The nanobody covers a surface of the protein NrdI where helices meet loops. The loops present aromatic and methionine side chains, while the helices mix charged groups with small nonpolar patches.

Target sequence: MLLAYDSMTGNVKRFIHKLNMPAVQIGEDLVIDEDFILITYTTGFGNVPERVLEFLERNNEKLKGVSASGNRNWGDMFGASADKISAKYEVPIVSKFELSGTNNDVEYFKERVREIATH

Starting nanobody: EVQLVESGGRLVRTGGSLRLSCAASGFTSSIVLVGWFRQAPGKEREVVAAILTGTGAAWHADFVKGRFTISRDNAKNTVYLQMNSLKPEDTAVYYCAAQTTDDLGSPFDYWGQGTQVTVSS

Predicted structure:
């Protein structure tokens, strides 16, 4: 399963490095022709970053799930960018994690990805 | 297009309770987030609470925690703000606002007209 990600402060990038999985950072004109999981960050009131929105306009057909980094100061709404992407593209939320994620967050993510990939 | 209409604002005494309603119409299935804001005379508008319409996950500003509760009834396309233990400093025009799937990068694109809450001593 390919991972596509974006990172503003390095938190998502550090999480990606802990996973040791095939990953690509999103960029201009990137088109993905295989199934992938998106890992993003959250801004403001759970907003999806503009770069991520533009990427998804081009690449939503192969999107299979979404994870988000967030801040627990938002309580139950932390990582709400994942909720909004899930609602728009009808894909499961894989996971949410705080900042760069704990070891438990890494293990949970890997298990969730295995579940999605086998179905 | 989404339209929002607030109701329920009135005069209440300190320590009292009030429930505000935010009724949505139009393309309501596109709404992903609803928030309550307030603006007192001479002050900037401030966010009070927000709720994800899909899951019901909610957030409350620190100055209202334990006193106000945001909730939703998707069957009625309505979001509520239950306001308990009201204080004179809660006096303001209360607005609801929504974000839709049309623009997940910008907060709150649709606004109601506001409803006045006045808390007397």
């Amino acid at each position: 399963m390919l991972l596509a990600y974006d990172s503003m402060t390095g938190n998502v990038k550090r999480f990606i490095h802990k996973l040791n999985m095939p990953a690509v950072q999103i960029g201009e004109d990137l088109v993905i022709d295989e199934d992938f999981i998106l890992i993003t960050y959250t801004t403001g009131f759970g907003n999806v970053p503009e770069r991520v929105l533009e990427f998804l306009e081009r690449n939503n057909e192969k999107l299979k799930g979404v994870s988000a980094s967030g801040n627990r100061n938002w309580g139950d709404m932390f990582g709400a960018s994942a909720d909004k992407i899930s609602a728009k593209y009808e894909v499961p939320i894989v996971s949410k994690f705080e900042l760069s994620g704990t070891n438990n967050d890494v293990e949970y993510f890997k298990e969730r990805v295995r579940e999605i990939a086998t179905h | 297009e989404v339209q929002l209409v607030e109701s329920g604002g009135r005069l209440v005494r300190t320590g009292g309770s009030l429930r505000l309603s935010c009724a949505a119409s139009g393309f309501t299935s596109s709404i992903v987030l609803v928030g309550w804001f307030r603006q007192a005379p001479g002050k900037e508008r401030e966010v009070v609470a927000a709720i994800l319409t899909g899951t019901g996950a909610a957030w409350h500003a620190d100055f209202v925690k334990g006193r106000f509760t945001i909730s939703r009834d998707n069957a009625k396309n309505t979001v509520y703000l239950q306001m308990n233990s009201l204080k004179p400093e809660d006096t303001a025009v209360y607005y609801c606002a929504a974000q839709t799937t049309d623009d997940l990068g910008s907060p709150f694109d649709y606004w109601g007209q506001g409803t006045q809450v006045t808390v007397s001593s």

All structures and binding outcomes here are computed predictions, and none comes from an assay. Each chain is numbered sequentially, without an antibody scheme. Every mutation is in the binder, and each candidate is made from, and compared with, the best design so far.

## Candidate 1: Q99Y+L104Y

In CDR3, Q99 hydrogen-bonds to target K84, while L104 lies against target V48, L53, K84 and K88 and forms a backbone hydrogen bond with V48. Changing both to tyrosine is predicted to be severely damaging. No reliable binding mode emerges. The rings may be too bulky here, but their effects cannot be separated.

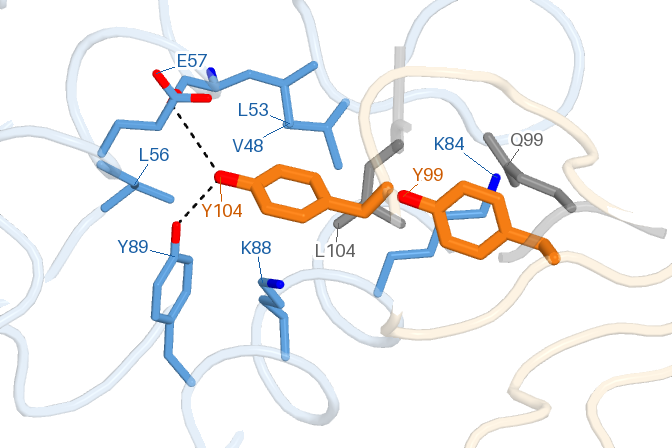
Q99Y+L104Y near target V48, L53, K84 and K88, with old side chains gray, new ones orange and target residues blue. These views use one predicted model apiece and draw its polar contacts as dashes; the description keeps to bonds found in a majority of the models.

## Candidate 2: G105N

G105, in CDR3, only grazes target N47, V48 and L53. With asparagine here, computed binding goes down sharply. The binder has no convincing placement, perhaps because a short polar group sheds water without finding a partner.

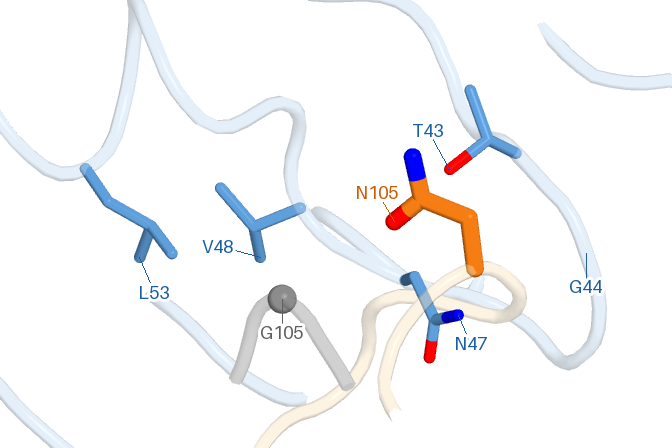
G105N overlaid on the earlier design's pose, near target N47, V48 and L53.

## Candidate 3: L104W

Tryptophan replaces the CDR3 leucine that sits among target V48, L53, K84 and K88. The candidate ranks worse. The binder shifts, reaching target I85 and Y89, but this residue loses its K84 contact and its backbone hydrogen bond with V48. The indole probably cannot fit without displacing the loop.

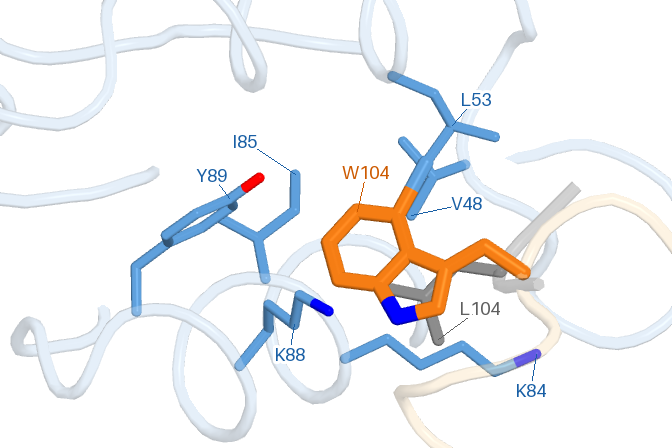
L104W among target V48, L53, K84, I85, K88 and Y89.

## Candidate 4: G105T

The CDR3 glycine at the fringe of target N47, V48 and L53 becomes threonine. The result is expected to be a much weaker binder. As with asparagine, no dependable complex is found, suggesting that short polar side chains suit this spot poorly.

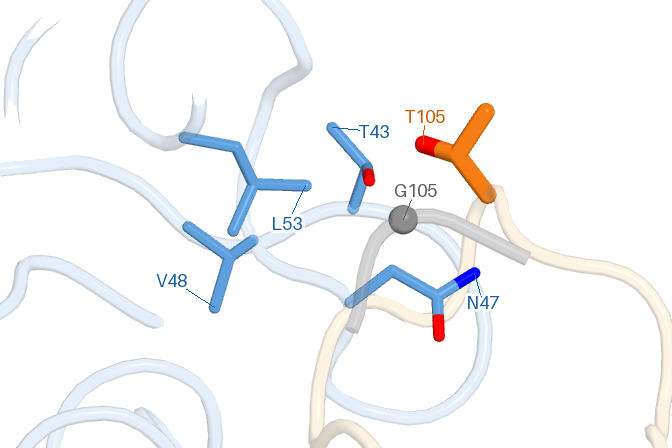
G105T overlaid on the earlier design's pose, near target T43, N47, V48 and L53.

## Candidate 5: L52I+A57G

In CDR2, L52 touches target M77, A80 and D83, and A57 rests on target D76 and M77. The pair of mutations is predicted to be advantageous, making this the best design so far. I52 keeps the same partners, G57 nearly withdraws from contact, and binder L104 no longer presses on target V48. A reshaped side chain beside a smaller one may settle better around M77, though neither mutation is tested alone.

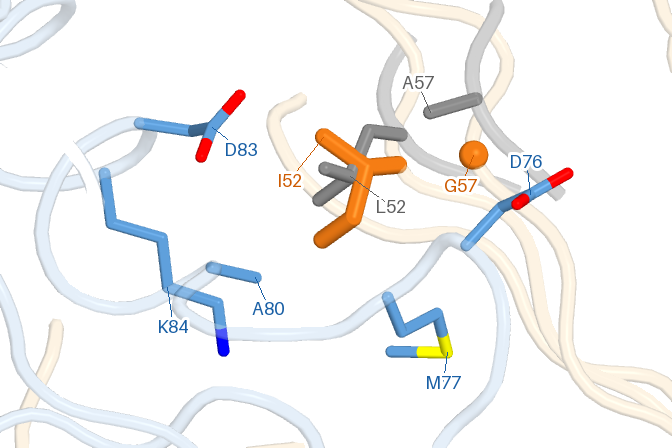
L52I+A57G beside target D76, M77, A80 and D83.

## Candidate 6: G57V+T101Q

G57 skims target D76 and M77. In CDR3, T101 lies against target A87 and K88, and its backbone hydrogen-bonds to K88. With valine and glutamine in their places, the design ranks far worse. Its position on the target becomes uncertain. Crowding at 57 is plausible, but the longer glutamine could also be responsible.

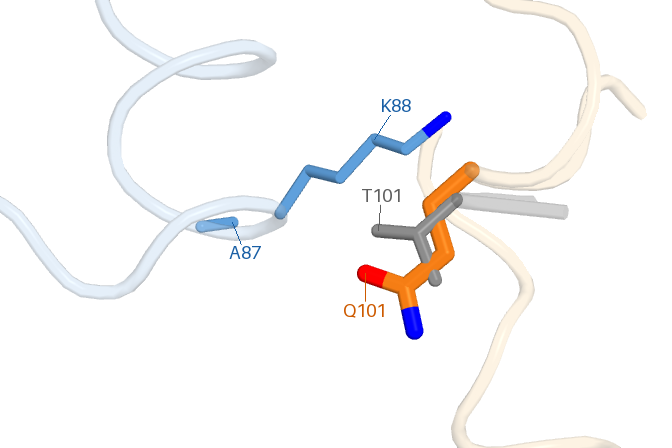
T101Q beside target A87 and K88.

## Candidate 7: T55R+P107N

T55 in CDR2 makes slight contact with target D83, as P107 in CDR3 does with target N47. When they become arginine and asparagine, computed binding goes down. R55 forms a salt bridge with D83 and a hydrogen bond to the target backbone at D76, but approaches the positive target K96. N107 finds no lasting partner. Charge repulsion, or the loss of proline's rigidity, may outweigh the new bonds.

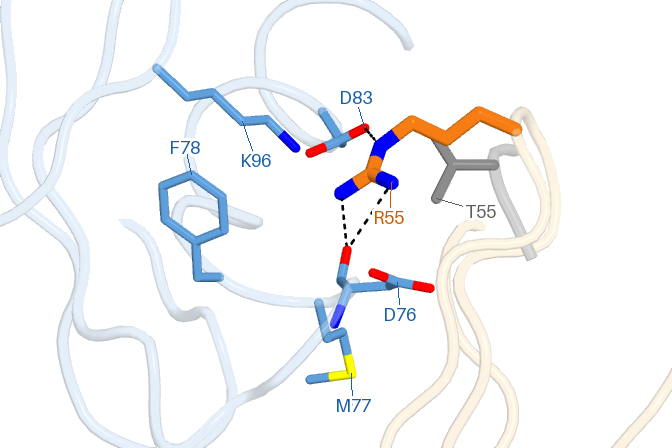
T55R near target D76, D83 and K96.

## Candidate 8: W59L+F108P

W59 in CDR2 covers target F45, W74 and M77, and F108 in CDR3 also meets F45. Substituting leucine and proline is predicted to be highly damaging. No credible bound arrangement remains. Removing both rings probably strips nonpolar contact from the target's aromatic patch, and proline may also distort CDR3.

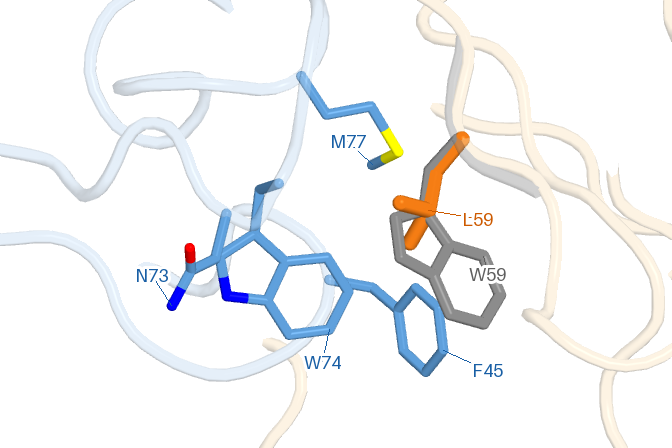
W59L overlaid on the earlier design's pose, near target F45, W74 and M77.

## Candidate 9: D109A

D109, in CDR3, has no persistent contact with the target. The alanine variant is expected to be a stronger binder, and D109A is carried forward with L52I+A57G. A109 also stays clear of the target, while binder L33 gains contact with target F45 and loses it with K84. Direct contacts do not explain the gain, which may reflect altered charge or loop conformation.

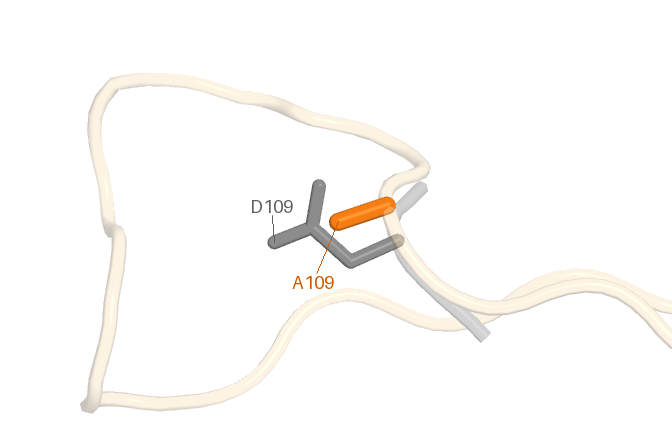
D109A, with no target residue close enough to be drawn.

## Candidate 10: G57D+P107Q

G57 lies at the edge of target D76 and M77, and P107 brushes target N47. Aspartate and glutamine at these positions send computed binding steeply down. D57 presses against D76, close to the negative charges of both that residue and target D83, and Q107 makes no stable contact. Repulsion is a likely cause, although losing the proline may contribute.

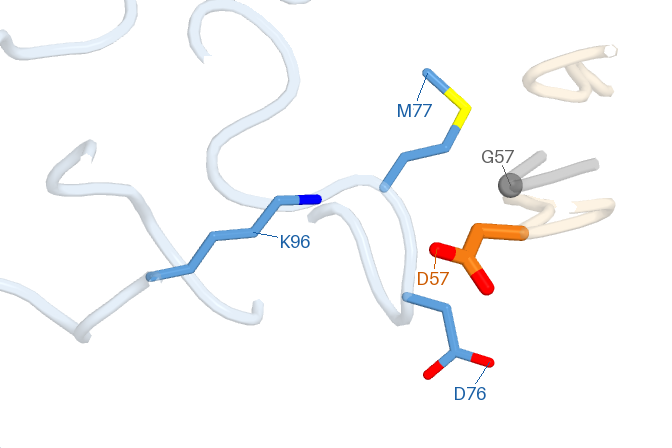
G57D near target D76, M77 and K96.

## Candidate 11: L104F

L104, now nestled against target L53, K84 and K88, becomes phenylalanine. This candidate ranks far worse. The ring keeps those partners and adds target V48, but binder Q99 loses its close packing against K84. As with tryptophan, an aromatic side chain seems to disturb the fit around that lysine, even while touching more of the target.

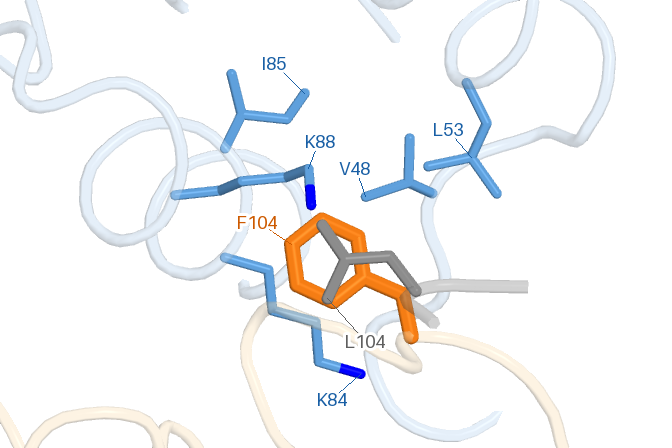
L104F among target V48, L53, K84 and K88.

## Candidate 12: T101V+G105Y

T101 contacts target A87 and K88, while G105 only just reaches target L53. With valine and tyrosine, computed binding goes up, and both join the best design so far. V101 preserves threonine's contacts, including the backbone hydrogen bond to K88. Y105 lies across target E50, L53 and E54 and hydrogen-bonds to E57.

Tyrosine may be long enough to reach a polar partner that asparagine and threonine could not, while covering helix surface with its ring. Those were tried in an earlier design, however, and valine may share the credit.

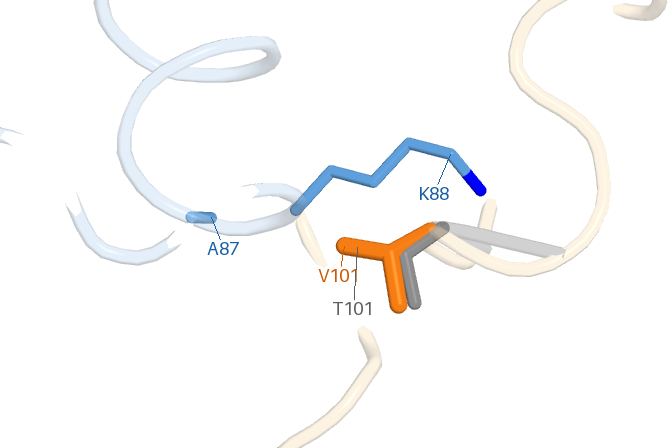
T101V beside target A87 and K88.

## Candidate 13: Q99G+L104I

Q99 packs against and hydrogen-bonds to target K84, which L104 also touches along with L53 and K88. Glycine and isoleucine here are expected to give a far weaker binder. The complex can no longer be modelled with confidence. Losing the glutamine side chain, moving the branch point at 104, or both may loosen the hold on K84.

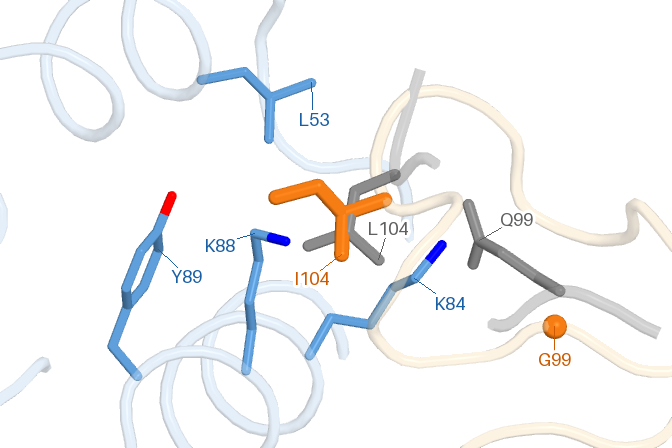
Q99G+L104I near target L53, K84, K88 and Y89.

## Candidate 14: V101Y+Y105H

V101 sits on target A87 and K88, and Y105 spans target E50, L53 and E54 while bonding to E57. Their replacement by tyrosine and histidine is predicted to be very damaging. Y101 retains K88 but loses A87, and H105 keeps only E50 and L53. The first may be too large for its site and the second too short to reach E57.

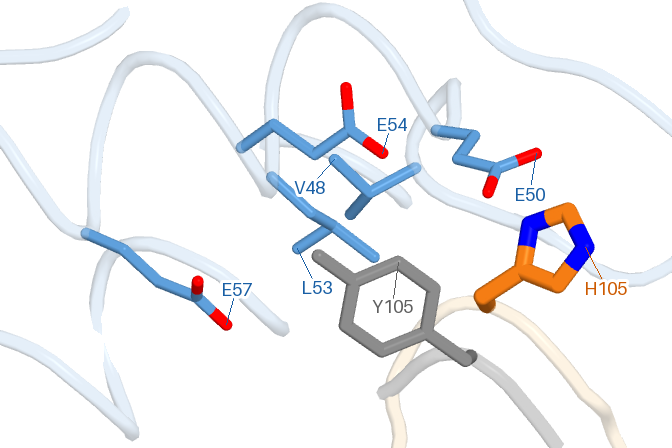
Y105H beside target E50, L53, E54 and E57.

## Candidate 15: G57T+Y105R

Threonine replaces the glycine bordering target D76 and M77, and arginine replaces the tyrosine on target E50, L53, E54 and E57. The design ranks worse. T57 rests against D76 and M77, and R105 forms salt bridges with E50 and E57 but loses E54. Exposed salt bridges often repay little of their desolvation cost, so they may not make up for the ring. Added bulk at 57 could also count against it.

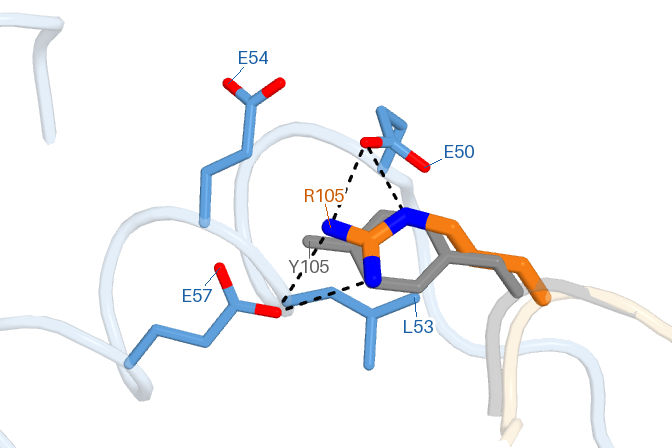
Y105R beside target E50, L53, E54 and E57.

## Candidate 16: V32L+F108Y

V32 in CDR1 touches target K84, and F108 leans on target F45. Modestly enlarging them to leucine and tyrosine brings computed binding far down. L32 still meets K84, but Y108 scarcely reaches F45. The added hydroxyl may disrupt the aromatic contact, though crowding by leucine cannot be excluded.

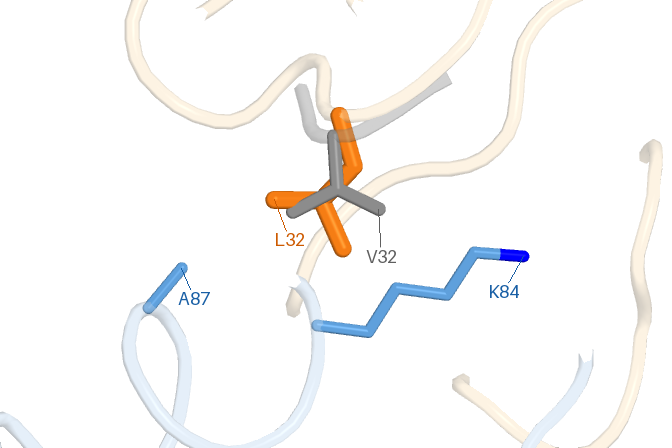
V32L near target K84 and A87.

## The final design and its site

Candidate 12 is the best overall. It carries L52I+A57G+T101V+G105Y+D109A, ranks far better than the starting nanobody, and has a confidently predicted interface.

Final sequence: EVQLVESGGRLVRTGGSLRLSCAASGFTSSIVLVGWFRQAPGKEREVVAAIITGTGGAWHADFVKGRFTISRDNAKNTVYLQMNSLKPEDTAVYYCAAQTVDDLYSPFAYWGQGTQVTVSS

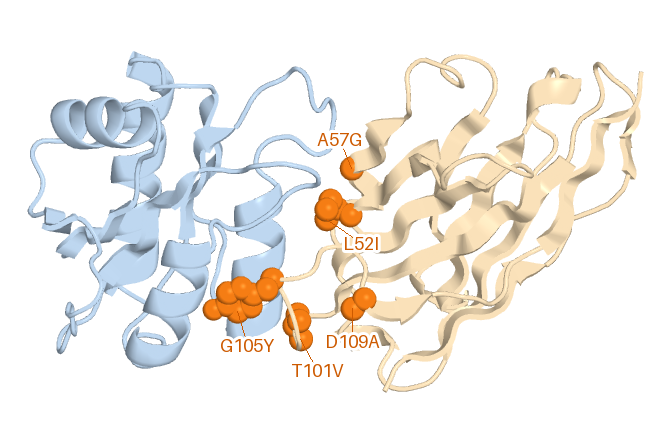
The final complex, with the target pale blue, the binder pale orange and side chains that differ from the start as orange spheres.

On the target's loops, the predictions favor nonpolar cover. Binder L33, V47, A50, W59 and F108 surround target F45, with W59 extending to W74 and M77. Nearby, the favored combination is isoleucine at binder position 52, against target M77, A80 and D83, with glycine at 57.

On the helices, they favor a close fit around two lysines. Binder V32, Q99 and L104 enclose target K84, with glutamine supplying a hydrogen bond, while the compact V101 meets target A87 and K88. Tyrosine at binder position 105 offers a ring for target L53 and its neighbors and a hydrogen bond to E57. Away from the contact surface, alanine is preferred to aspartate at 109.

The clearest things to avoid, from single mutations, are aromatic rings at binder position 104 and short polar side chains at 105. Paired mutations argue less directly against bulk or negative charge at 57 and against disturbing W59, Q99, P107 or F108. In these predictions, extra contacts and salt bridges are not enough by themselves, and side chains that match the shape of the surface fare best.